# Side-chain swaps in a nanobody against a cyanobacterial DUF1818 protein

The target is a DUF1818 domain-containing protein from Cyanobacteriota, or possibly one domain of it: MKQKVLEGNGWRLGWNPEADNFRGLIAGPDWALELTAAELKDFCRLARQLDSTMNAMTVQLVDEERLSCEQETQIVWLEAEGFPTCYGLRFILLTGRKCEGEWPPDVVPQLISALDQLPFRDL

The starting binder is a nanobody (VHH): QVQLQESGGGLVQPGSSLRLSCAASGFTFSDYFMAWVRQAPGKGPEWVSSIAGDGSVAWYATSVKGRFSISRDNPSKTLYLQMNSLRPEDSAVYYCARDSTPNEIGPLAYRGQGTQVTVSS

The site spans a helix bearing target Thr53, Ala56, Met57, Val59 and Gln60, the loop that follows, and a strand from Leu67 to Glu72. The nanobody, numbered sequentially along its chain, sets CDR3 against the helix, while CDR2 and nearby framework residues reach both helix and strand. Binder Tyr60 and Thr62 form backbone hydrogen bonds with target Ser68 and Arg66, and binder Lys65 forms salt bridges with target Glu70 and Glu79.

All structures and binding effects here are computed estimates that experiments would have to confirm. Each variant is compared with the template, the best design so far, and every swap is in the binder.

1. What happens with Ile105→Phe, at a CDR3 position where isoleucine rests against target Ala56, Met57 and Gln60? Predicted affinity falls, and the starting design remains the template. The variant cannot be placed reliably on the target, so its contacts are unknown. Both side chains are hydrophobic, which suggests a problem of shape: a broad, flat ring may fit this part of the helix less well than a compact, branched chain.

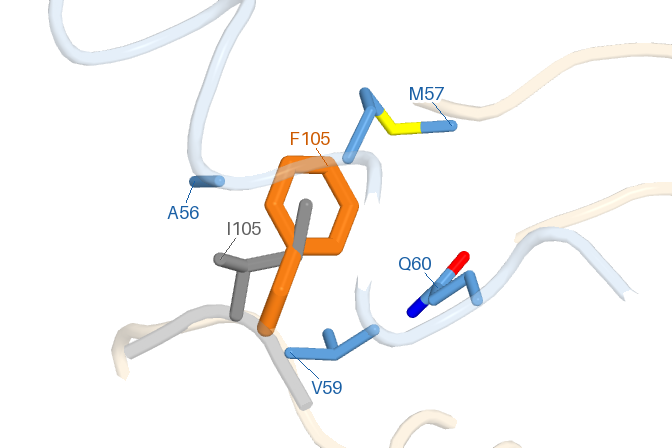
Ile105→Phe is shown with the old side chain in gray, the new one in orange, and target Ala56, Met57, Val59 and Gln60 in blue. Throughout, dashed lines are the polar contacts of just the one model drawn; the discussion ignores those that don't recur across predictions.

2. How does Ala58→Ile fare in CDR2, where alanine only grazes target Ser68, Cys69 and Glu70? The modelled interface improves, and this variant becomes the template. Isoleucine brushes the same residues just as lightly, but its neighbours change: binder Ser50 now meets target Met57 and binder Trp59 reaches target Leu67, while binder Val57 eases away from target Gln71. The benefit may be indirect, with a β-branched residue favoring an extended backbone beside the target strand.

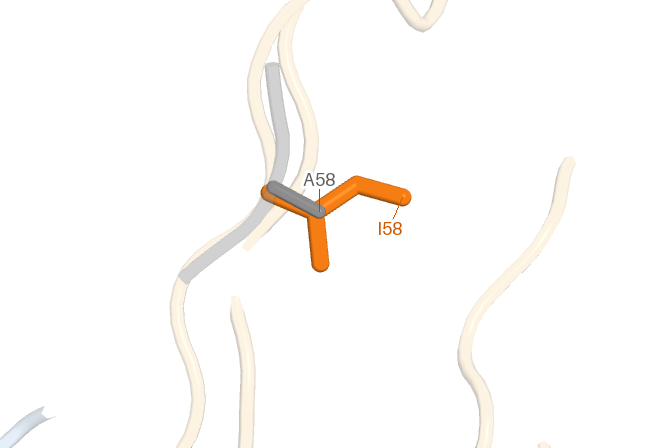
Ala58→Ile is shown with no target residue close enough to be drawn.

3. Next door, valine makes only faint contact with target Thr53, Cys69 and Gln71, so what does Val57→Ile do? Predicted affinity is essentially unchanged, and the template keeps valine. Isoleucine skims the same residues, and binder Ser50 loses its contact with target Met57. The extra carbon apparently finds little to do in this setting.

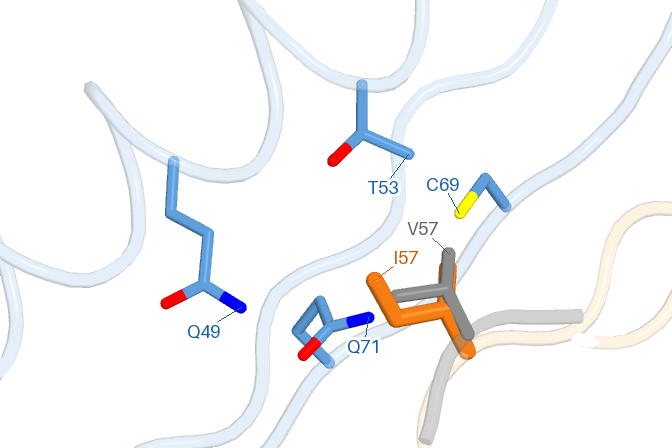
Val57→Ile appears with target Gln49, Thr53, Cys69 and Gln71.

4. What comes of Phe33→Tyr/Trp59→Met/Ile105→Tyr/Gly106→Lys? In the template, Phe33 brushes target Gln60, and Gly106 hydrogen-bonds to that glutamine through its backbone. Trp59 lies against target Thr53, Met57, Leu67 and Cys69 and bonds to the Thr53 backbone, while Ile105 covers target Ala56, Met57 and Gln60. The variant is predicted to bind far more weakly and is set aside. Met59 lacks the bond to Thr53 and the contact with Leu67, Tyr105 misses Met57, and Tyr33 only grazes Thr53. Lys106 keeps the backbone bond to Gln60, but binder Ser50 lets go of both Gln60 and Met57. Gains along the strands, including a salt bridge from binder Lys65 to target Glu81, seem unable to offset a looser hold on the helix, although no single swap can be blamed.

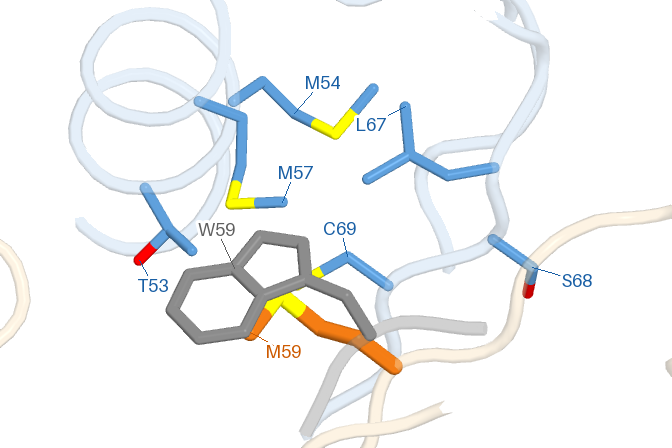
Trp59→Met is shown among target Thr53, Met54, Met57, Leu67, Ser68 and Cys69.

5. How does Ile105→Pro compare with the isoleucine that sits on target Ala56, Met57 and Gln60? The modelled interface deteriorates sharply, so isoleucine stays. No dependable arrangement of the complex emerges. Proline has a shorter reach and restricts the backbone, so it may both give up hydrophobic contact and distort CDR3.

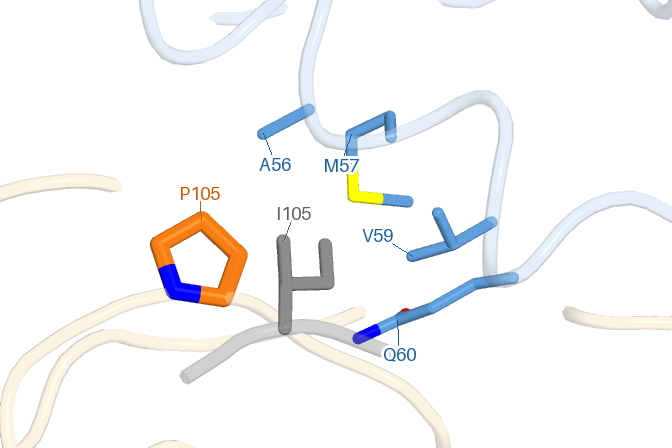
Ile105→Pro appears beside target Ala56, Met57, Val59 and Gln60.

6. Further along CDR3, where proline leans on target Val59, what is the effect of Pro107→Asn? The swap is expected to reduce affinity greatly and is not kept. Asparagine hardly reaches Val59, binder Ser50 loses target Met57 and Gln60, and binder Trp47 loses a backbone hydrogen bond to target Glu65. Some contacts appear, such as a backbone bond between binder Ile58 and target Glu70. A plausible reading is that a polar amide is a poor neighbour for valine and shifts how the nanobody sits.

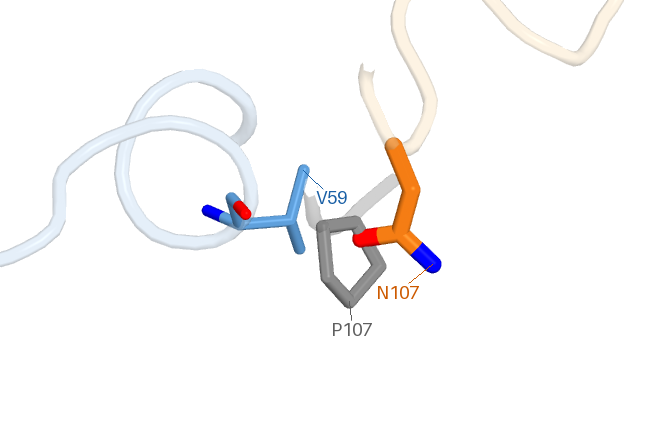
Pro107→Asn is shown next to target Val59.

7. What about Phe33→Leu/Val57→Ala/Asp99→Ala/Thr101→Gly, which makes each side chain smaller? Asp99 hydrogen-bonds to target Gln60, Phe33 grazes that residue, Val57 skims target Thr53, Cys69 and Gln71, and Thr101 has no lasting contact. Predicted affinity falls, and the template stands. Leu33 still brushes Gln60, but Ala57, Ala99 and Gly101 have no steady partner on the target. Hydrogen bonds from binder Trp47 and Trp59 also disappear, as does the contact of binder Ser50 with target Met57. Losing the aspartate's bond may contribute, but the swaps cannot be separated here.

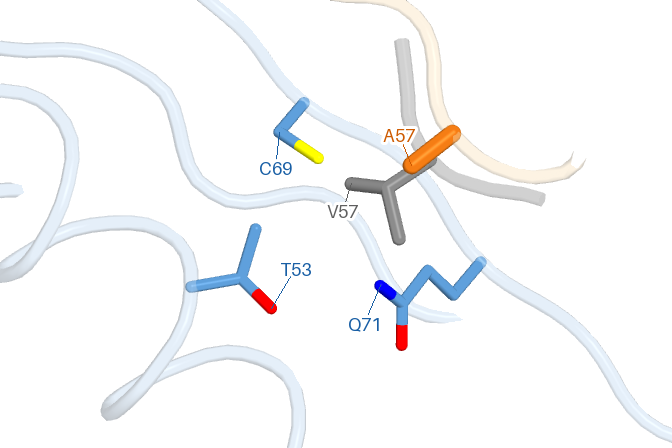
Val57→Ala appears with target Thr53, Cys69 and Gln71.

8. What follows from Gly106→Tyr, given that glycine bonds to target Gln60 through its backbone? This variant is predicted to bind much more weakly, and glycine is retained. Its position on the target is too uncertain to assign contacts. Glycine takes little room and allows backbone angles that other residues resist, so tyrosine may crowd the helix or bend the loop.

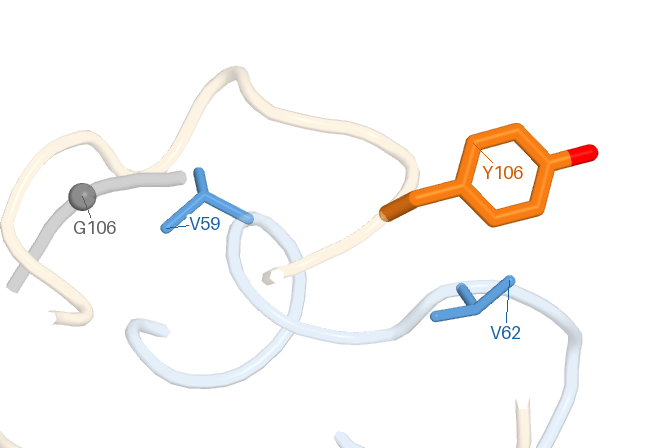
Gly106→Tyr is shown near target Val59 and Val62, with the variant laid onto the template's pose.

9. Where aspartate hydrogen-bonds to target Gln60, how does Asp99→Ile turn out? Predicted affinity falls steeply, leaving the template as it is. There is no trustworthy model of the new contacts, but an isoleucine side chain cannot accept a hydrogen bond from glutamine. Together with the alanine in variant 7, this suggests that Gln60 needs a polar partner here.

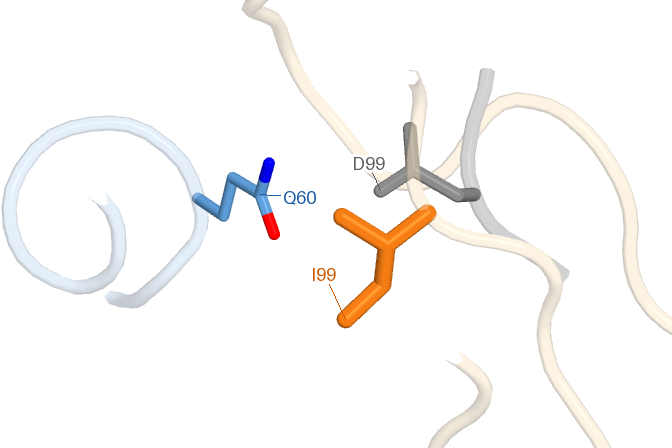
Asp99→Ile is shown beside target Gln60.

10. What does Val57→Ala do alone, when valine has only glancing contact with target Thr53, Cys69 and Gln71? The modelled interface deteriorates badly, and the swap is dropped. Alanine settles against Gln71, but binder Trp47 loses its bond to target Glu65, binder Trp59 its bond to Thr53, and binder Ser50 its contact with target Met57. Variant 7 shares these losses, so bulk at position 57 may help set the angle of CDR2. The contacts do not explain why the swap costs more alone than in that combination.

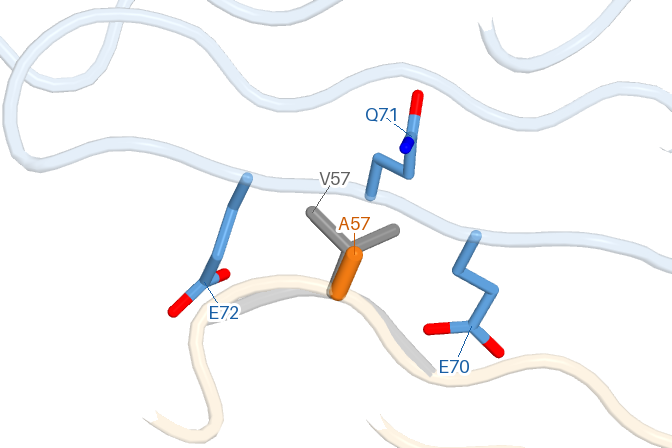
Val57→Ala is shown with target Glu70, Gln71 and Glu72, with the old binder laid onto the new pose.

11. How does Gly106→Ser, which adds a small polar side chain, affect the position whose backbone bonds to target Gln60? It is expected to reduce affinity severely, so the template is unchanged. The complex again cannot be modelled with confidence. Because serine is so small, bulk alone seems an unlikely cause, and the loop may depend on glycine's backbone freedom.

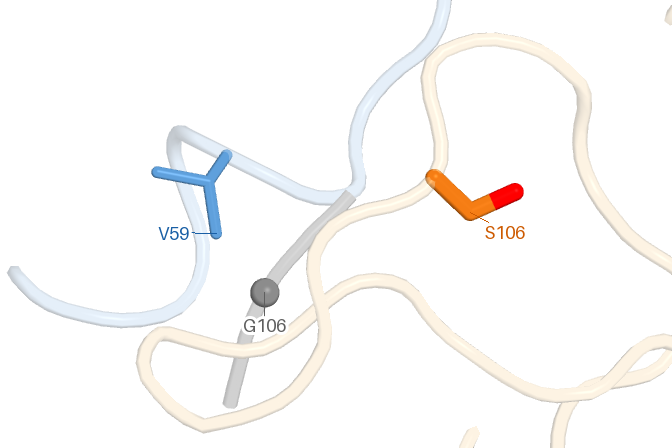
Gly106→Ser appears near target Val59, with the variant laid onto the template's pose.

12. And Gly106→His, which puts a ring capable of hydrogen bonding at that same link to target Gln60? Predicted affinity falls far below that of the template, which keeps its glycine. No reliable placement shows what histidine touches. Since tyrosine, serine and histidine differ so much yet fare alike, the loss of glycine itself is the likeliest explanation.

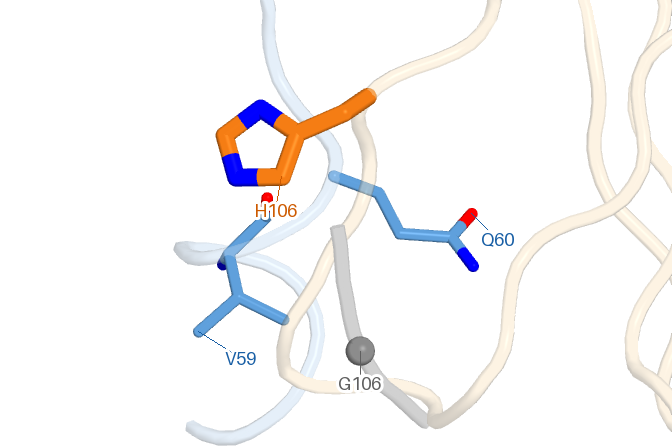
Gly106→His appears near target Val59 and Gln60, with the variant laid onto the template's pose.

13. In CDR1, where phenylalanine just brushes target Gln60, what does Phe33→Gln bring? Predicted affinity rises, and the variant becomes the template, carrying both Gln33 and Ile58. The new glutamine hydrogen-bonds to Gln60, although binder Ser50 loses contact with target Met57. An amide can both donate and accept hydrogen bonds, so it probably suits the target glutamine better than a loosely placed ring.

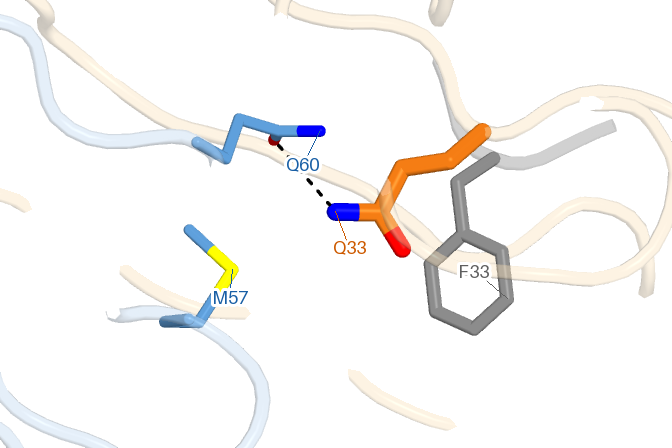
Phe33→Gln is shown with target Met57 and Gln60.

14. What results from Gln33→Phe/Val57→Ile/Trp59→Ile/Pro107→Gly? In this template, Gln33 bonds to target Gln60, and Trp59 lies against target Thr53, Met57, Leu67 and Cys69. Val57 skims target Thr53, Cys69 and Gln71, and Pro107 now only grazes target Val59 and Gln60. The variant is predicted to bind more tightly and takes over as the template. Ile59 covers the same residues as tryptophan, Ile57 rests on Gln71, and Gly107 stays in light contact with the helix. Binder Ile58 gains a backbone bond with target Glu70, and binder Thr62 adds a bond to the backbone of target Arg66. Against this, Phe33 has no steady contact, binder Ser50 and Trp47 lose their hydrogen bonds, and binder Glu46 comes near the like-charged target Glu65. Closer pairing with the strand may outweigh those costs, but no single swap can take the credit.

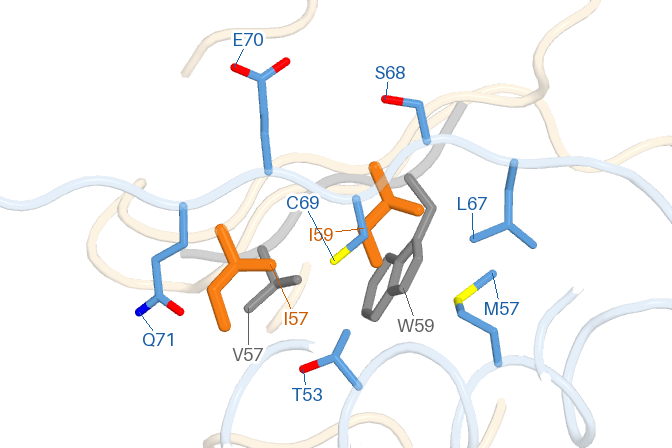
Trp59→Ile and Val57→Ile are shown with target Thr53, Met57, Leu67, Ser68, Cys69, Glu70 and Gln71.

15. What does Ile58→Trp change, where isoleucine pairs backbone to backbone with target Glu70? Predicted affinity holds about level, and the template keeps isoleucine. Tryptophan preserves that bond and spreads across target Glu70, Gln71 and Glu72, while binder Glu46 is no longer close to target Glu65. These contacts do not explain the lack of gain, though a ring lying on polar residues may earn little.

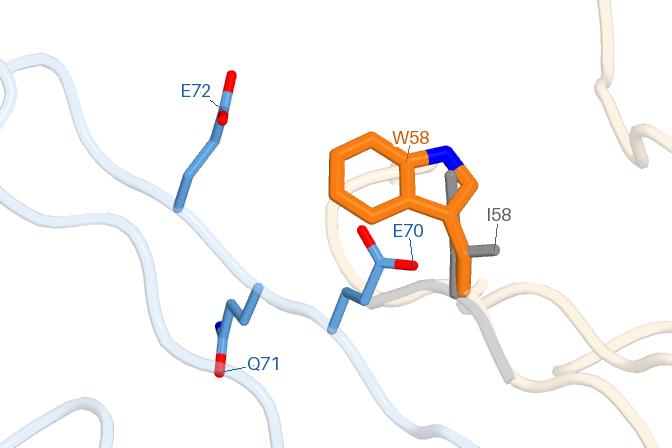
Ile58→Trp appears alongside target Glu70, Gln71 and Glu72.

The best design overall is variant 14, which differs from the start by Val57→Ile/Ala58→Ile/Trp59→Ile/Pro107→Gly. Its interface is modelled with confidence, and it is predicted to bind far more tightly than the starting nanobody.

Its sequence is: QVQLQESGGGLVQPGSSLRLSCAASGFTFSDYFMAWVRQAPGKGPEWVSSIAGDGSIIIYATSVKGRFSISRDNPSKTLYLQMNSLRPEDSAVYYCARDSTPNEIGGLAYRGQGTQVTVSS

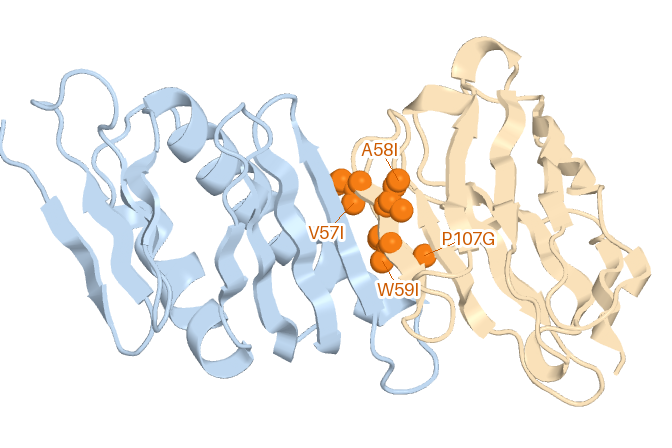
The whole final complex is shown with the target in pale blue, the binder in pale orange, and the side chains that differ from the start as orange spheres.

What, then, does this target want from a binder? Along its strand, the predictions favor backbone pairing supported by branched hydrophobic side chains. Binder Ile58, Tyr60 and Thr62 pair with target Glu70, Ser68 and Arg66, while binder Ile57 rests on target Gln71. Binder Ile59 and Trp47 cover the hydrophobic patch around target Met57 and Leu67, and binder Lys65 supplies a positive charge for target Glu79. Position 57 accepts valine or isoleucine and position 58 isoleucine or tryptophan, but alanine is the poorer choice at both.

At the helix, the predictions favor keeping binder Ile105, Gly106 and Asp99, with Leu108 lying against target Gln60. Glutamine at binder position 33 helps in one setting, although the best design does without it and shows no steady hydrogen bond to Gln60. Binder position 107 can be proline or, in the combination tried, glycine. The binder swaps that the predictions advise against are an aromatic ring or proline at 105, an added side chain at 106, a nonpolar residue at 99, and asparagine at 107.